Mutations in a nanobody directed at a RelE/StbE toxin

The target is a bacterial RelE/StbE replicon stabilization toxin: MSKDNTHKITWTNKAQKDLRKIPINNVKQILIKIDELEHPRNKWSKKIEKLAKHQYDYRMRVGNYRVMFDLNKTAKIVHIEKIGKRDGNTY

The starting binder is a nanobody, numbered sequentially along its chain: QVQLVESGGGLVQAEGSLRLSCLVSGDAFSNAKLGWYRQAPGKQREFVARIEILDVKFYADSVRGRFTISKDNSKKTLYLQMGSLQPEDTAVYYCRLQGEGDYWGQGTQVTVSS

Here is the predicted structure of the unmutated complex.
């Protein structure tokens, strides 16, 4: 609790618009998981995947939703870029 | 630069009510995660309530149903309406703004007497 907050969370306009389209109960679950990203990376959930050759650094699964975000390691900022539903054929 | 100034604390009898205010200067208010924390003597600072993006609200279990967090974007002011106050709510209450920076107010004392 005391020293676990390493990162700050920021939001793109796109991500904010995405949230407005999501039912409130799902938004609450998404925000809970996003707040966990404030912790050091070694404490991040296994539902977070680092993406190779992608415009976003990471993807986090929250139920049927996917949160795309970037990490600025120097500034210690997690920048939430986009929130969408999972495609049915993502393998 | 962001500054937070709490007000509205004071002495109140048990079962009473108080409304705390936190005036935020600077441009960070509308998209920030805004919250109230409290610290009683000899205890660690603890979470009380917060408002996140889209006005989504979270409360500590100890205050749910008794306290209401809200904000007024035009006045850049965060509020905490405290009802059914008990002696264990006695503490210094701090507002907090988390955005591109992390800022705390200086606190306001709330004392609940029996």
């Amino acid at each position: 609790m005391s020293k676990d907050n390493t990162h700050k969370i920021t939001w793109t306009n796109k991500a904010q618009k995405d949230l407005r389209k999501i039912p409130i109960n799902n938004v609450k679950q998404i925000l809970i998981k996003i707040d966990e990203l404030e912790h050091p990376r070694n404490k991040w959930s296994k539902k977070i995947e680092k993406l190779a050759k992608h415009q976003y650094d990471y993807r986090m699964r929250v139920g049927n939703y996917r949160v795309m975000f970037d990490l600025n390691k120097t500034a210690k900022i997690v920048h939430i870029e986009k929130i969408g539903k999972r495609d049915g054929n993502t393998y | 630069q962001v500054q937070l100034v709490e007000s509205g604390g004071g002495l109140v009898q048990a079962e009473g009510s108080l409304r705390l205010s936190c005036l935020v200067s600077g441009d960070a208010f509308s998209n920030a995660k805004l919250g109230w924390y409290r610290q009683a003597p000899g205890k660690q600072r603890e979470f009380v309530a917060r408002i996140e993006i889209l006005d989504v609200k979270f409360y500590a279990d100890s205050v749910r149903g008794r306290f209401t967090i809200s904000k007024d974007n035009s006045k850049k002011t965060l509020y905490l309406q405290m009802g059914s106050l008990q002696p264990e709510d006695t503490a210094v209450y701090y507002c907090r703004l988390q955005g591109e920076g992390d800022y705390w107010g200086q606190g306001t004392q709330v004392t609940v007497s029996s």

All structures and binding outcomes described here come from computational prediction, not from measurement.

The first candidate places phenylalanine at the binder's Asn31, in CDR1, and is predicted to impair binding. Asparagine only grazes the target's Gln16, whereas the ring rests against it. The closer contact brings no benefit, perhaps because a polar glutamine is a poor partner for a large hydrophobic group.

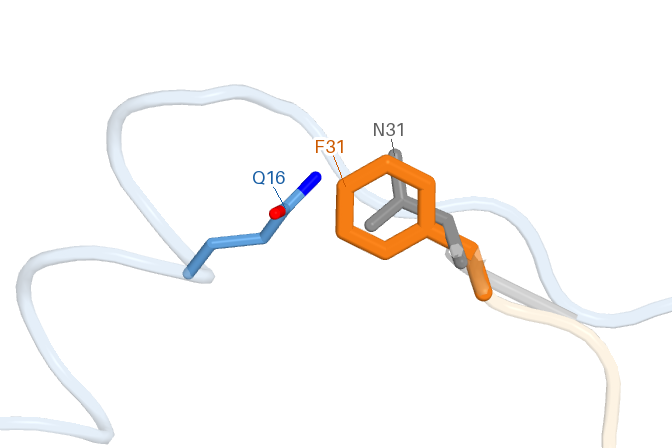
Phenylalanine replaces Asn31 beside Gln16, with the old side chain gray, the new one orange and the target blue, as in all close-ups. These views use one predicted model apiece and draw its polar contacts as dashes; the description keeps to bonds found in a majority of the models.

By the model's reckoning, leucine in place of Val56 makes a much weaker binder than the running best. This CDR2 valine sits against the target's helical Lys28 and Leu31, and the mutant has no reliably predicted binding mode. Since both side chains are hydrophobic, the site probably selects for valine's compact shape.

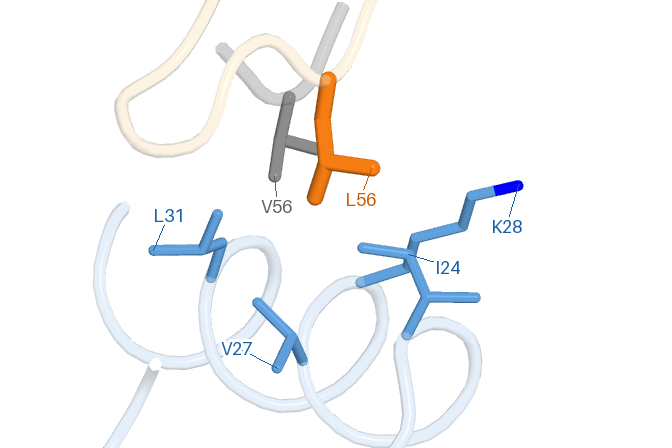
Leucine replaces Val56, shown with the target's Ile24, Val27, Lys28 and Leu31.

Together, glutamine in place of Lys33, histidine in place of Leu54 and tyrosine in place of Asp102 sharply decrease predicted binding. In the running best, Lys33 of CDR1 forms salt bridges with the target's Asp35 and Glu38, Leu54 of CDR2 lies against its Leu19 and Arg20, and Asp102 of CDR3 has no stable partner. The mutant cannot be placed with confidence. Lost charge pairing and disturbed packing are both plausible causes.

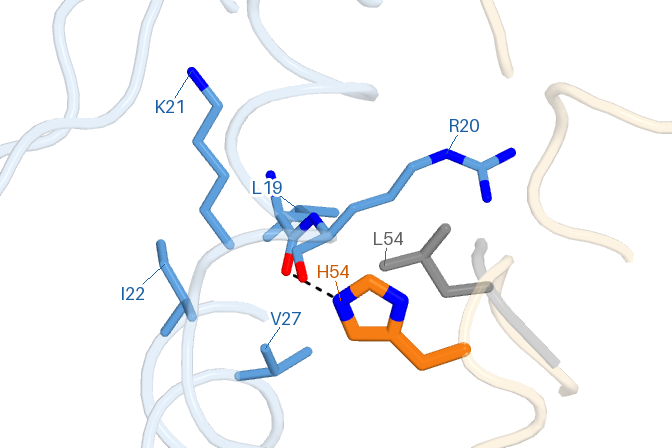
Histidine replaces Leu54, shown with the target's Leu19, Arg20, Lys21, Ile22 and Val27.

With phenylalanine in place of Arg50, modelled binding deteriorates severely. The arginine, in CDR2, forms a salt bridge with the target's Asp35, and without it no dependable complex emerges. The binder's Glu52 also lies near Asp35, so the positive charge may be what makes these neighbouring acids tolerable.

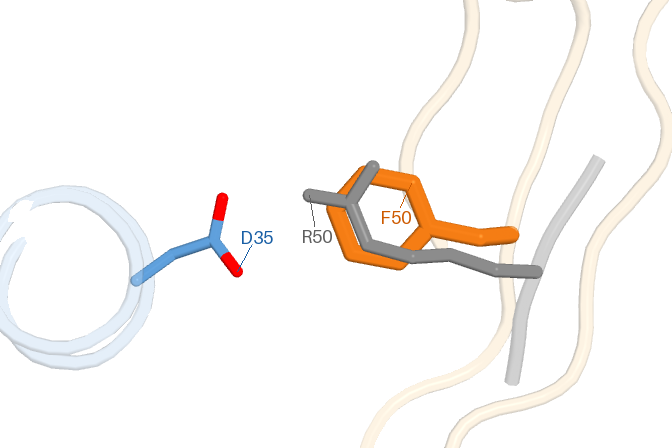
Phenylalanine replaces Arg50, shown with the target's Asp35.

A candidate with tyrosine in place of Gly99 is expected to rank below the running best. Old and new residues alike only brush the target's Lys8 and Ile9, so the contacts do not explain the loss. CDR3 may depend on the backbone freedom of glycine.

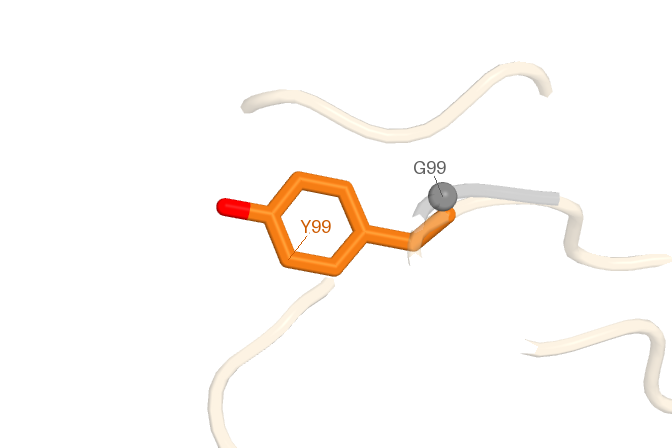
Tyrosine replaces Gly99, with no target residue near enough to be drawn.

Phenylalanine in place of Leu54 pushes predicted binding downward. The ring keeps leucine's contacts with the target's Leu19 and Arg20 and also reaches Gln16. Although it touches more of the target, a flat, rigid ring may fit this helical surface less well than a branched aliphatic chain.

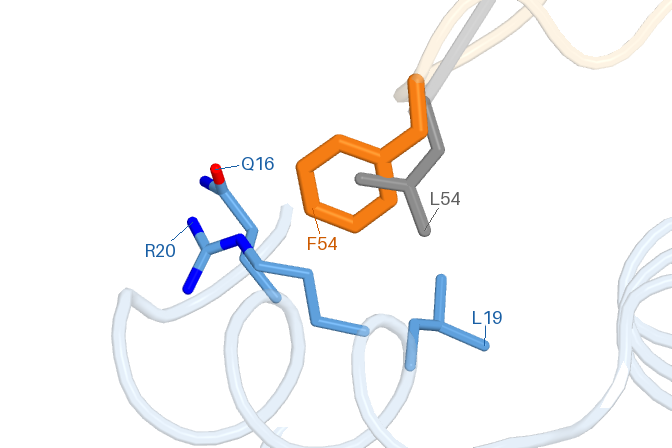
Phenylalanine replaces Leu54 beside the target's Gln16, Leu19 and Arg20.

Introduced into the running best, lysine in place of Leu54 greatly impairs computed binding. Leucine's packing against the target's Leu19 and Arg20 gives way to an uncertain arrangement of the two chains. Lysine would bring a positive charge to a hydrophobic contact bordered by arginine, which is probably unfavourable on both grounds.

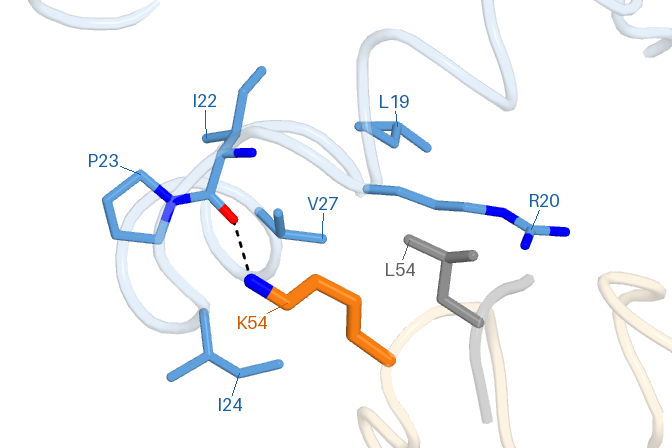
Lysine replaces Leu54, shown with the target's Leu19, Arg20, Ile22, Pro23, Ile24 and Val27.

The model judges aspartate in place of Leu54 to give a far weaker binder. An acid might in principle pair with the target's Arg20, yet no convincing complex forms. The failure of both charges suggests that the position needs nonpolar contact with Leu19 and the aliphatic stem of Arg20.

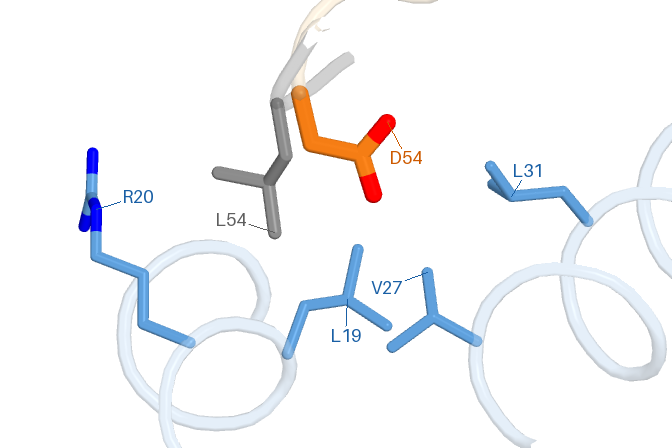
Aspartate replaces Leu54 in a variant overlaid on the earlier pose, with the target's Leu19, Arg20, Val27 and Leu31.

According to the structural model, lysine in place of Arg96, tyrosine in place of Gln98 and asparagine in place of Tyr103 jointly increase binding. None of these CDR3 positions holds a steady contact afterwards, and only Gln98 has even a slight one beforehand, with the target's Glu38. The contacts therefore leave the gain unexplained, although a change in loop conformation is conceivable. All three mutations pass into the new running best.

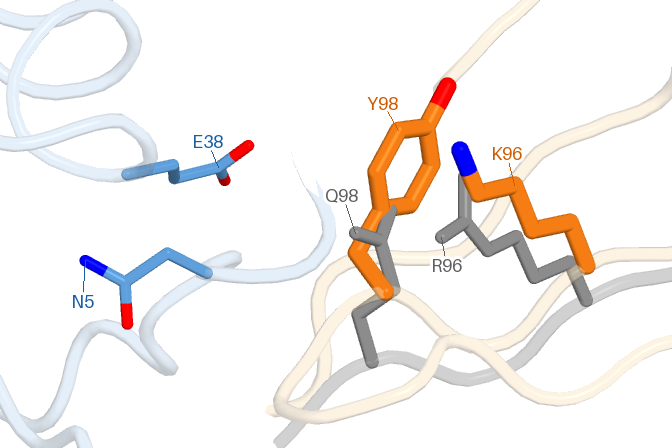
Lysine replaces Arg96 and tyrosine replaces Gln98, shown with the target's Asn5 and Glu38.

Predicted binding deteriorates with isoleucine in place of Gly99. Glycine now lies at the fringe of the target's Thr6 and Lys8, and isoleucine retains only the faint contact with Lys8. As with tyrosine, a bulky side chain gains no real packing and may constrain the loop.

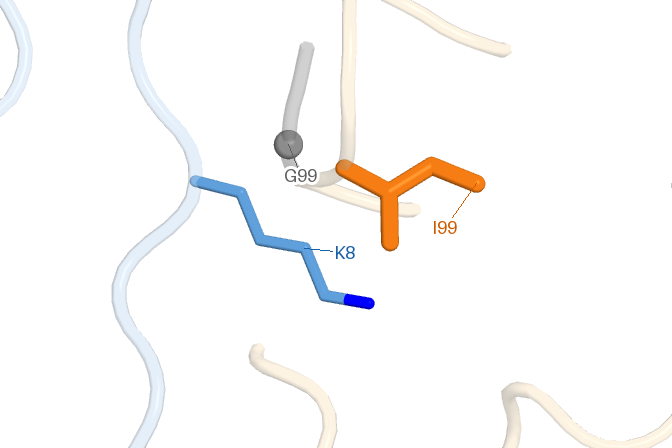
Isoleucine replaces Gly99 near the target's Lys8.

With aspartate in place of Arg50, the binder is expected to rank far below the running best. The salt bridge partner of the target's Asp35 becomes an acid itself, and the model finds no trustworthy docking. This agrees with the idea that Arg50 offsets the negative charge of Asp35 and the binder's Glu52.

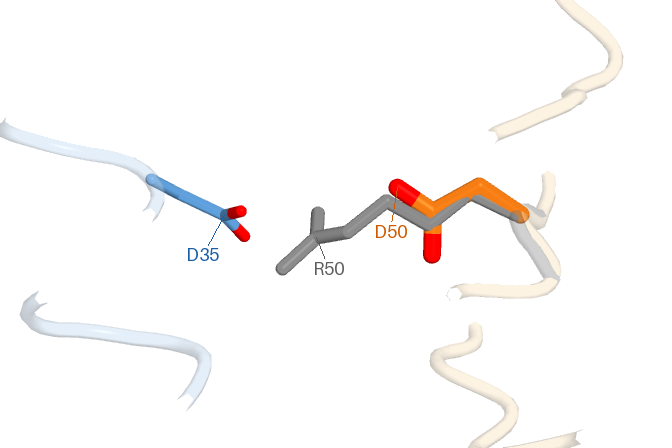
Aspartate replaces Arg50 in a variant overlaid on the earlier pose, with the target's Asp35.

Tyrosine in place of Glu52 moves computed binding upward. The CDR2 glutamate rests on the target's Leu31 but holds its charge close to Asp35. Tyrosine lies against both residues and forms a hydrogen bond to Asp35, apparently exchanging repulsion for a favourable polar contact. The gain comes even though the binder's Arg50 loses its salt bridge to Asp35 and its Ile53 loses contact with Leu31, so that bridge seems dispensable once the glutamate is gone. Tyr52 is carried forward in the running best.

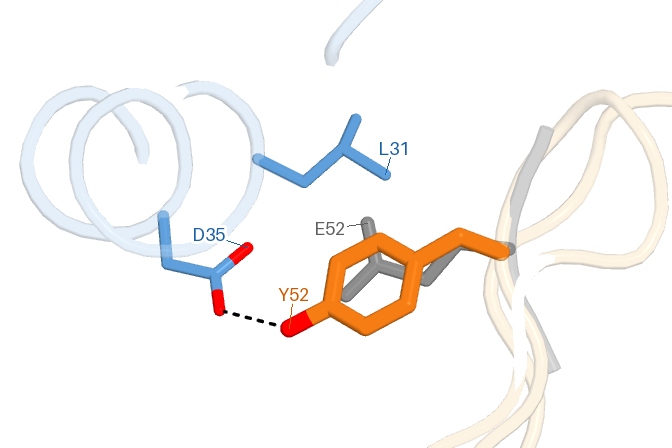
Tyrosine replaces Glu52 beside the target's Leu31 and Asp35.

Substituted into this running best, tyrosine in place of Phe58 is predicted to impair binding. The CDR2 ring stays against the target's Lys28 and Ile32, and the added hydroxyl forms a hydrogen bond to the Lys28 backbone. However, the binder's Val56 loses contact with the target's Ile24. The new bond may come at the price of a shift that spoils neighbouring hydrophobic packing.

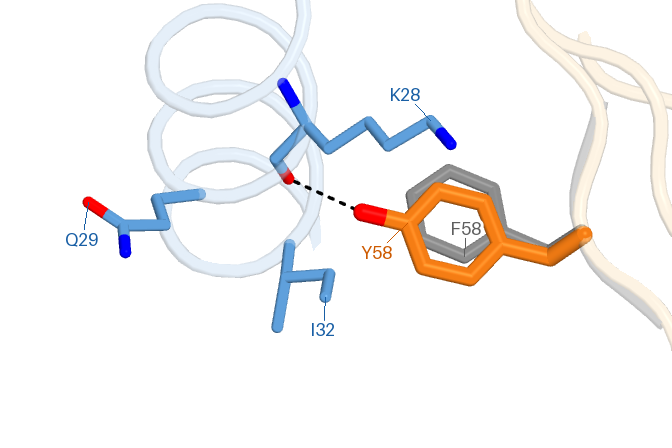
Tyrosine replaces Phe58 beside the target's Lys28, Gln29 and Ile32.

By the model's estimate, arginine in place of both Lys33 and Tyr98, with leucine in place of Glu100, yields a much weaker binder. Arg33 preserves the salt bridges to the target's Asp35 and Glu38 and adds packing on Asp35. Arg98 lies against Glu38 and pairs with its charge, where tyrosine only skims it. In CDR3, however, Glu100 had supplied packing and a salt bridge to the target's Lys76, while leucine merely grazes Thr6. That loss may outweigh the gains, or the arginines may crowd the acidic patch, and this candidate cannot separate the two.

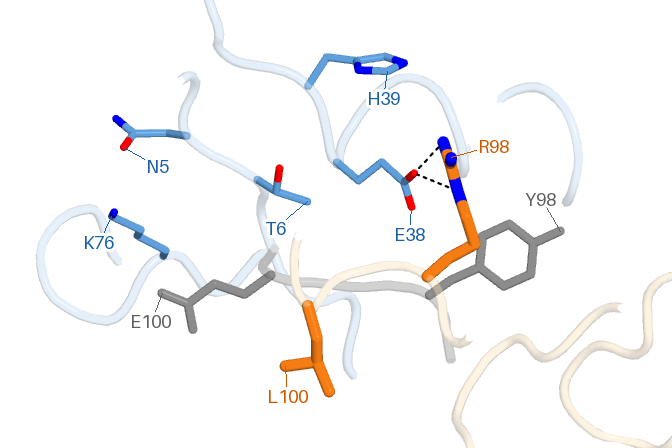
Leucine replaces Glu100 and arginine replaces Tyr98, shown with the target's Asn5, Thr6, Glu38, His39 and Lys76.

In the structural model, tyrosine in place of Leu54, tryptophan in place of Lys57 and aspartate in place of Gly101 together decrease binding steeply. Lys57 in CDR2 and Gly101 in CDR3 make only glancing contacts, with the target's Lys28 and Asn5 respectively, whereas Leu54 is seated on Leu19 and Arg20. The mutant's placement is uncertain. Earlier results make position 54 a suspect, without excluding the other mutations.

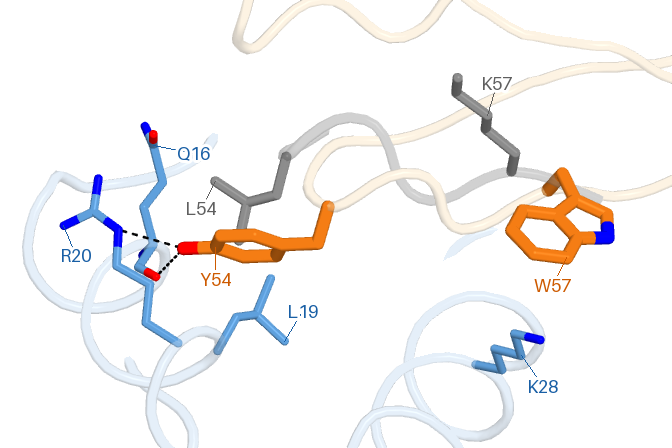
Tyrosine replaces Leu54 and tryptophan replaces Lys57, shown with the target's Gln16, Leu19, Arg20 and Lys28.

Modelled binding holds roughly steady with glutamate in place of Asp102. The aspartate's light contacts with the target's Lys3 and Asn5 disappear, as does the salt bridge between the binder's Glu100 and the target's Lys76. That bridge thus appears not to be essential by itself. The running best keeps Asp102.

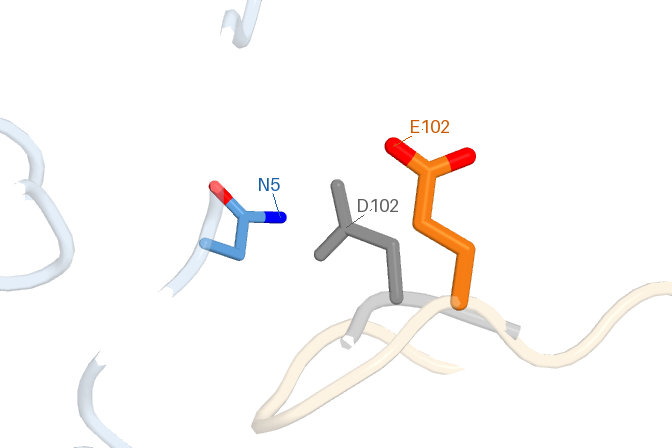
Glutamate replaces Asp102 near the target's Asn5.

With proline in place of Val56, the candidate is predicted to fall well below the running best. Valine here spans the target's Ile24, Lys28 and Leu31, while proline reaches only Leu31 and may also distort the backbone. Taken with the leucine result, this suggests a site closely matched to valine.

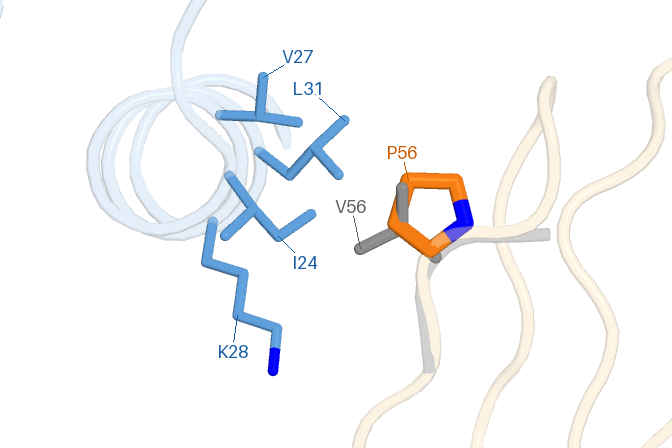
Proline replaces Val56, shown with the target's Ile24, Val27, Lys28 and Leu31.

Leucine in place of Ile53, arginine in place of Leu54 and serine in place of Lys57 drive predicted binding far downward. In the running best, Ile53 rests on the target's Trp11 and Gln16, Leu54 on Leu19 and Arg20, and Lys57 just reaches Lys28. The altered CDR2 gives no reliable complex. Arginine at 54 recalls the unfavourable lysine, although its effect is not isolated.

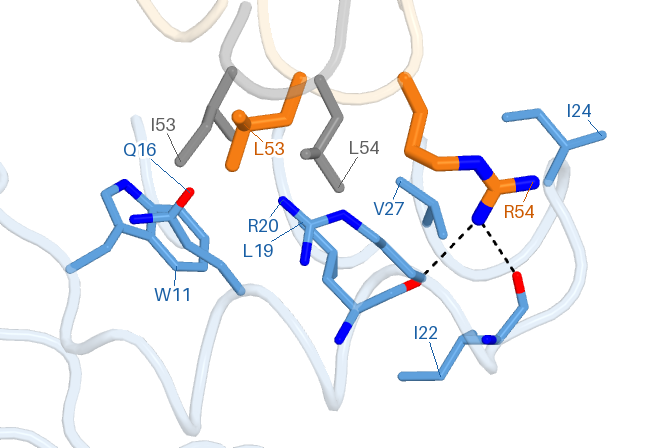
Arginine replaces Leu54 and leucine replaces Ile53, shown with the target's Trp11, Gln16, Leu19, Arg20, Ile22, Ile24 and Val27.

The best design overall carries Tyr52, Lys96, Tyr98 and Asn103. It is predicted to bind better than the starting nanobody, with moderate confidence in the modelled interface.

Its sequence is: QVQLVESGGGLVQAEGSLRLSCLVSGDAFSNAKLGWYRQAPGKQREFVARIYILDVKFYADSVRGRFTISKDNSKKTLYLQMGSLQPEDTAVYYCKLYGEGDNWGQGTQVTVSS

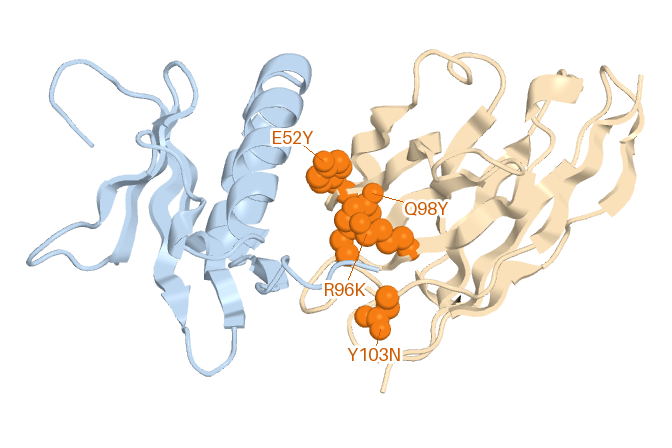
The final complex is shown with the target pale blue, the binder pale orange and the side chains that differ from the start as orange spheres.

Against this target, the predictions favour a CDR2 with closely fitted hydrophobic side chains. The binder's Ile53 meets the target's Trp11 and Gln16, Leu54 covers Leu19 and Arg20, Val56 sits among Ile24, Lys28 and Leu31, and Phe58 lies on Lys28 and Ile32. Beside this surface, tyrosine at 52 suits both the nonpolar Leu31 and the acidic Asp35. The binder's Lys33 pairs with the target's Asp35 and Glu38, and its Glu100 with Lys76, although neither position is tested alone. The CDR3 combination of Lys96, Tyr98 and Asn103 is favoured only as a set.

The predictions disfavour an acid facing Asp35, a charge or aromatic ring at binder position 54, leucine or proline at 56, a hydroxyl on the ring at 58, phenylalanine at 31 and bulk at 99. They also support keeping Arg50, though its replacements are tested only alongside Glu52. Throughout, additional contacts are no guarantee of better predicted binding, which seems to depend more on matching shape and relieving repulsion without disturbing the CDR2 packing.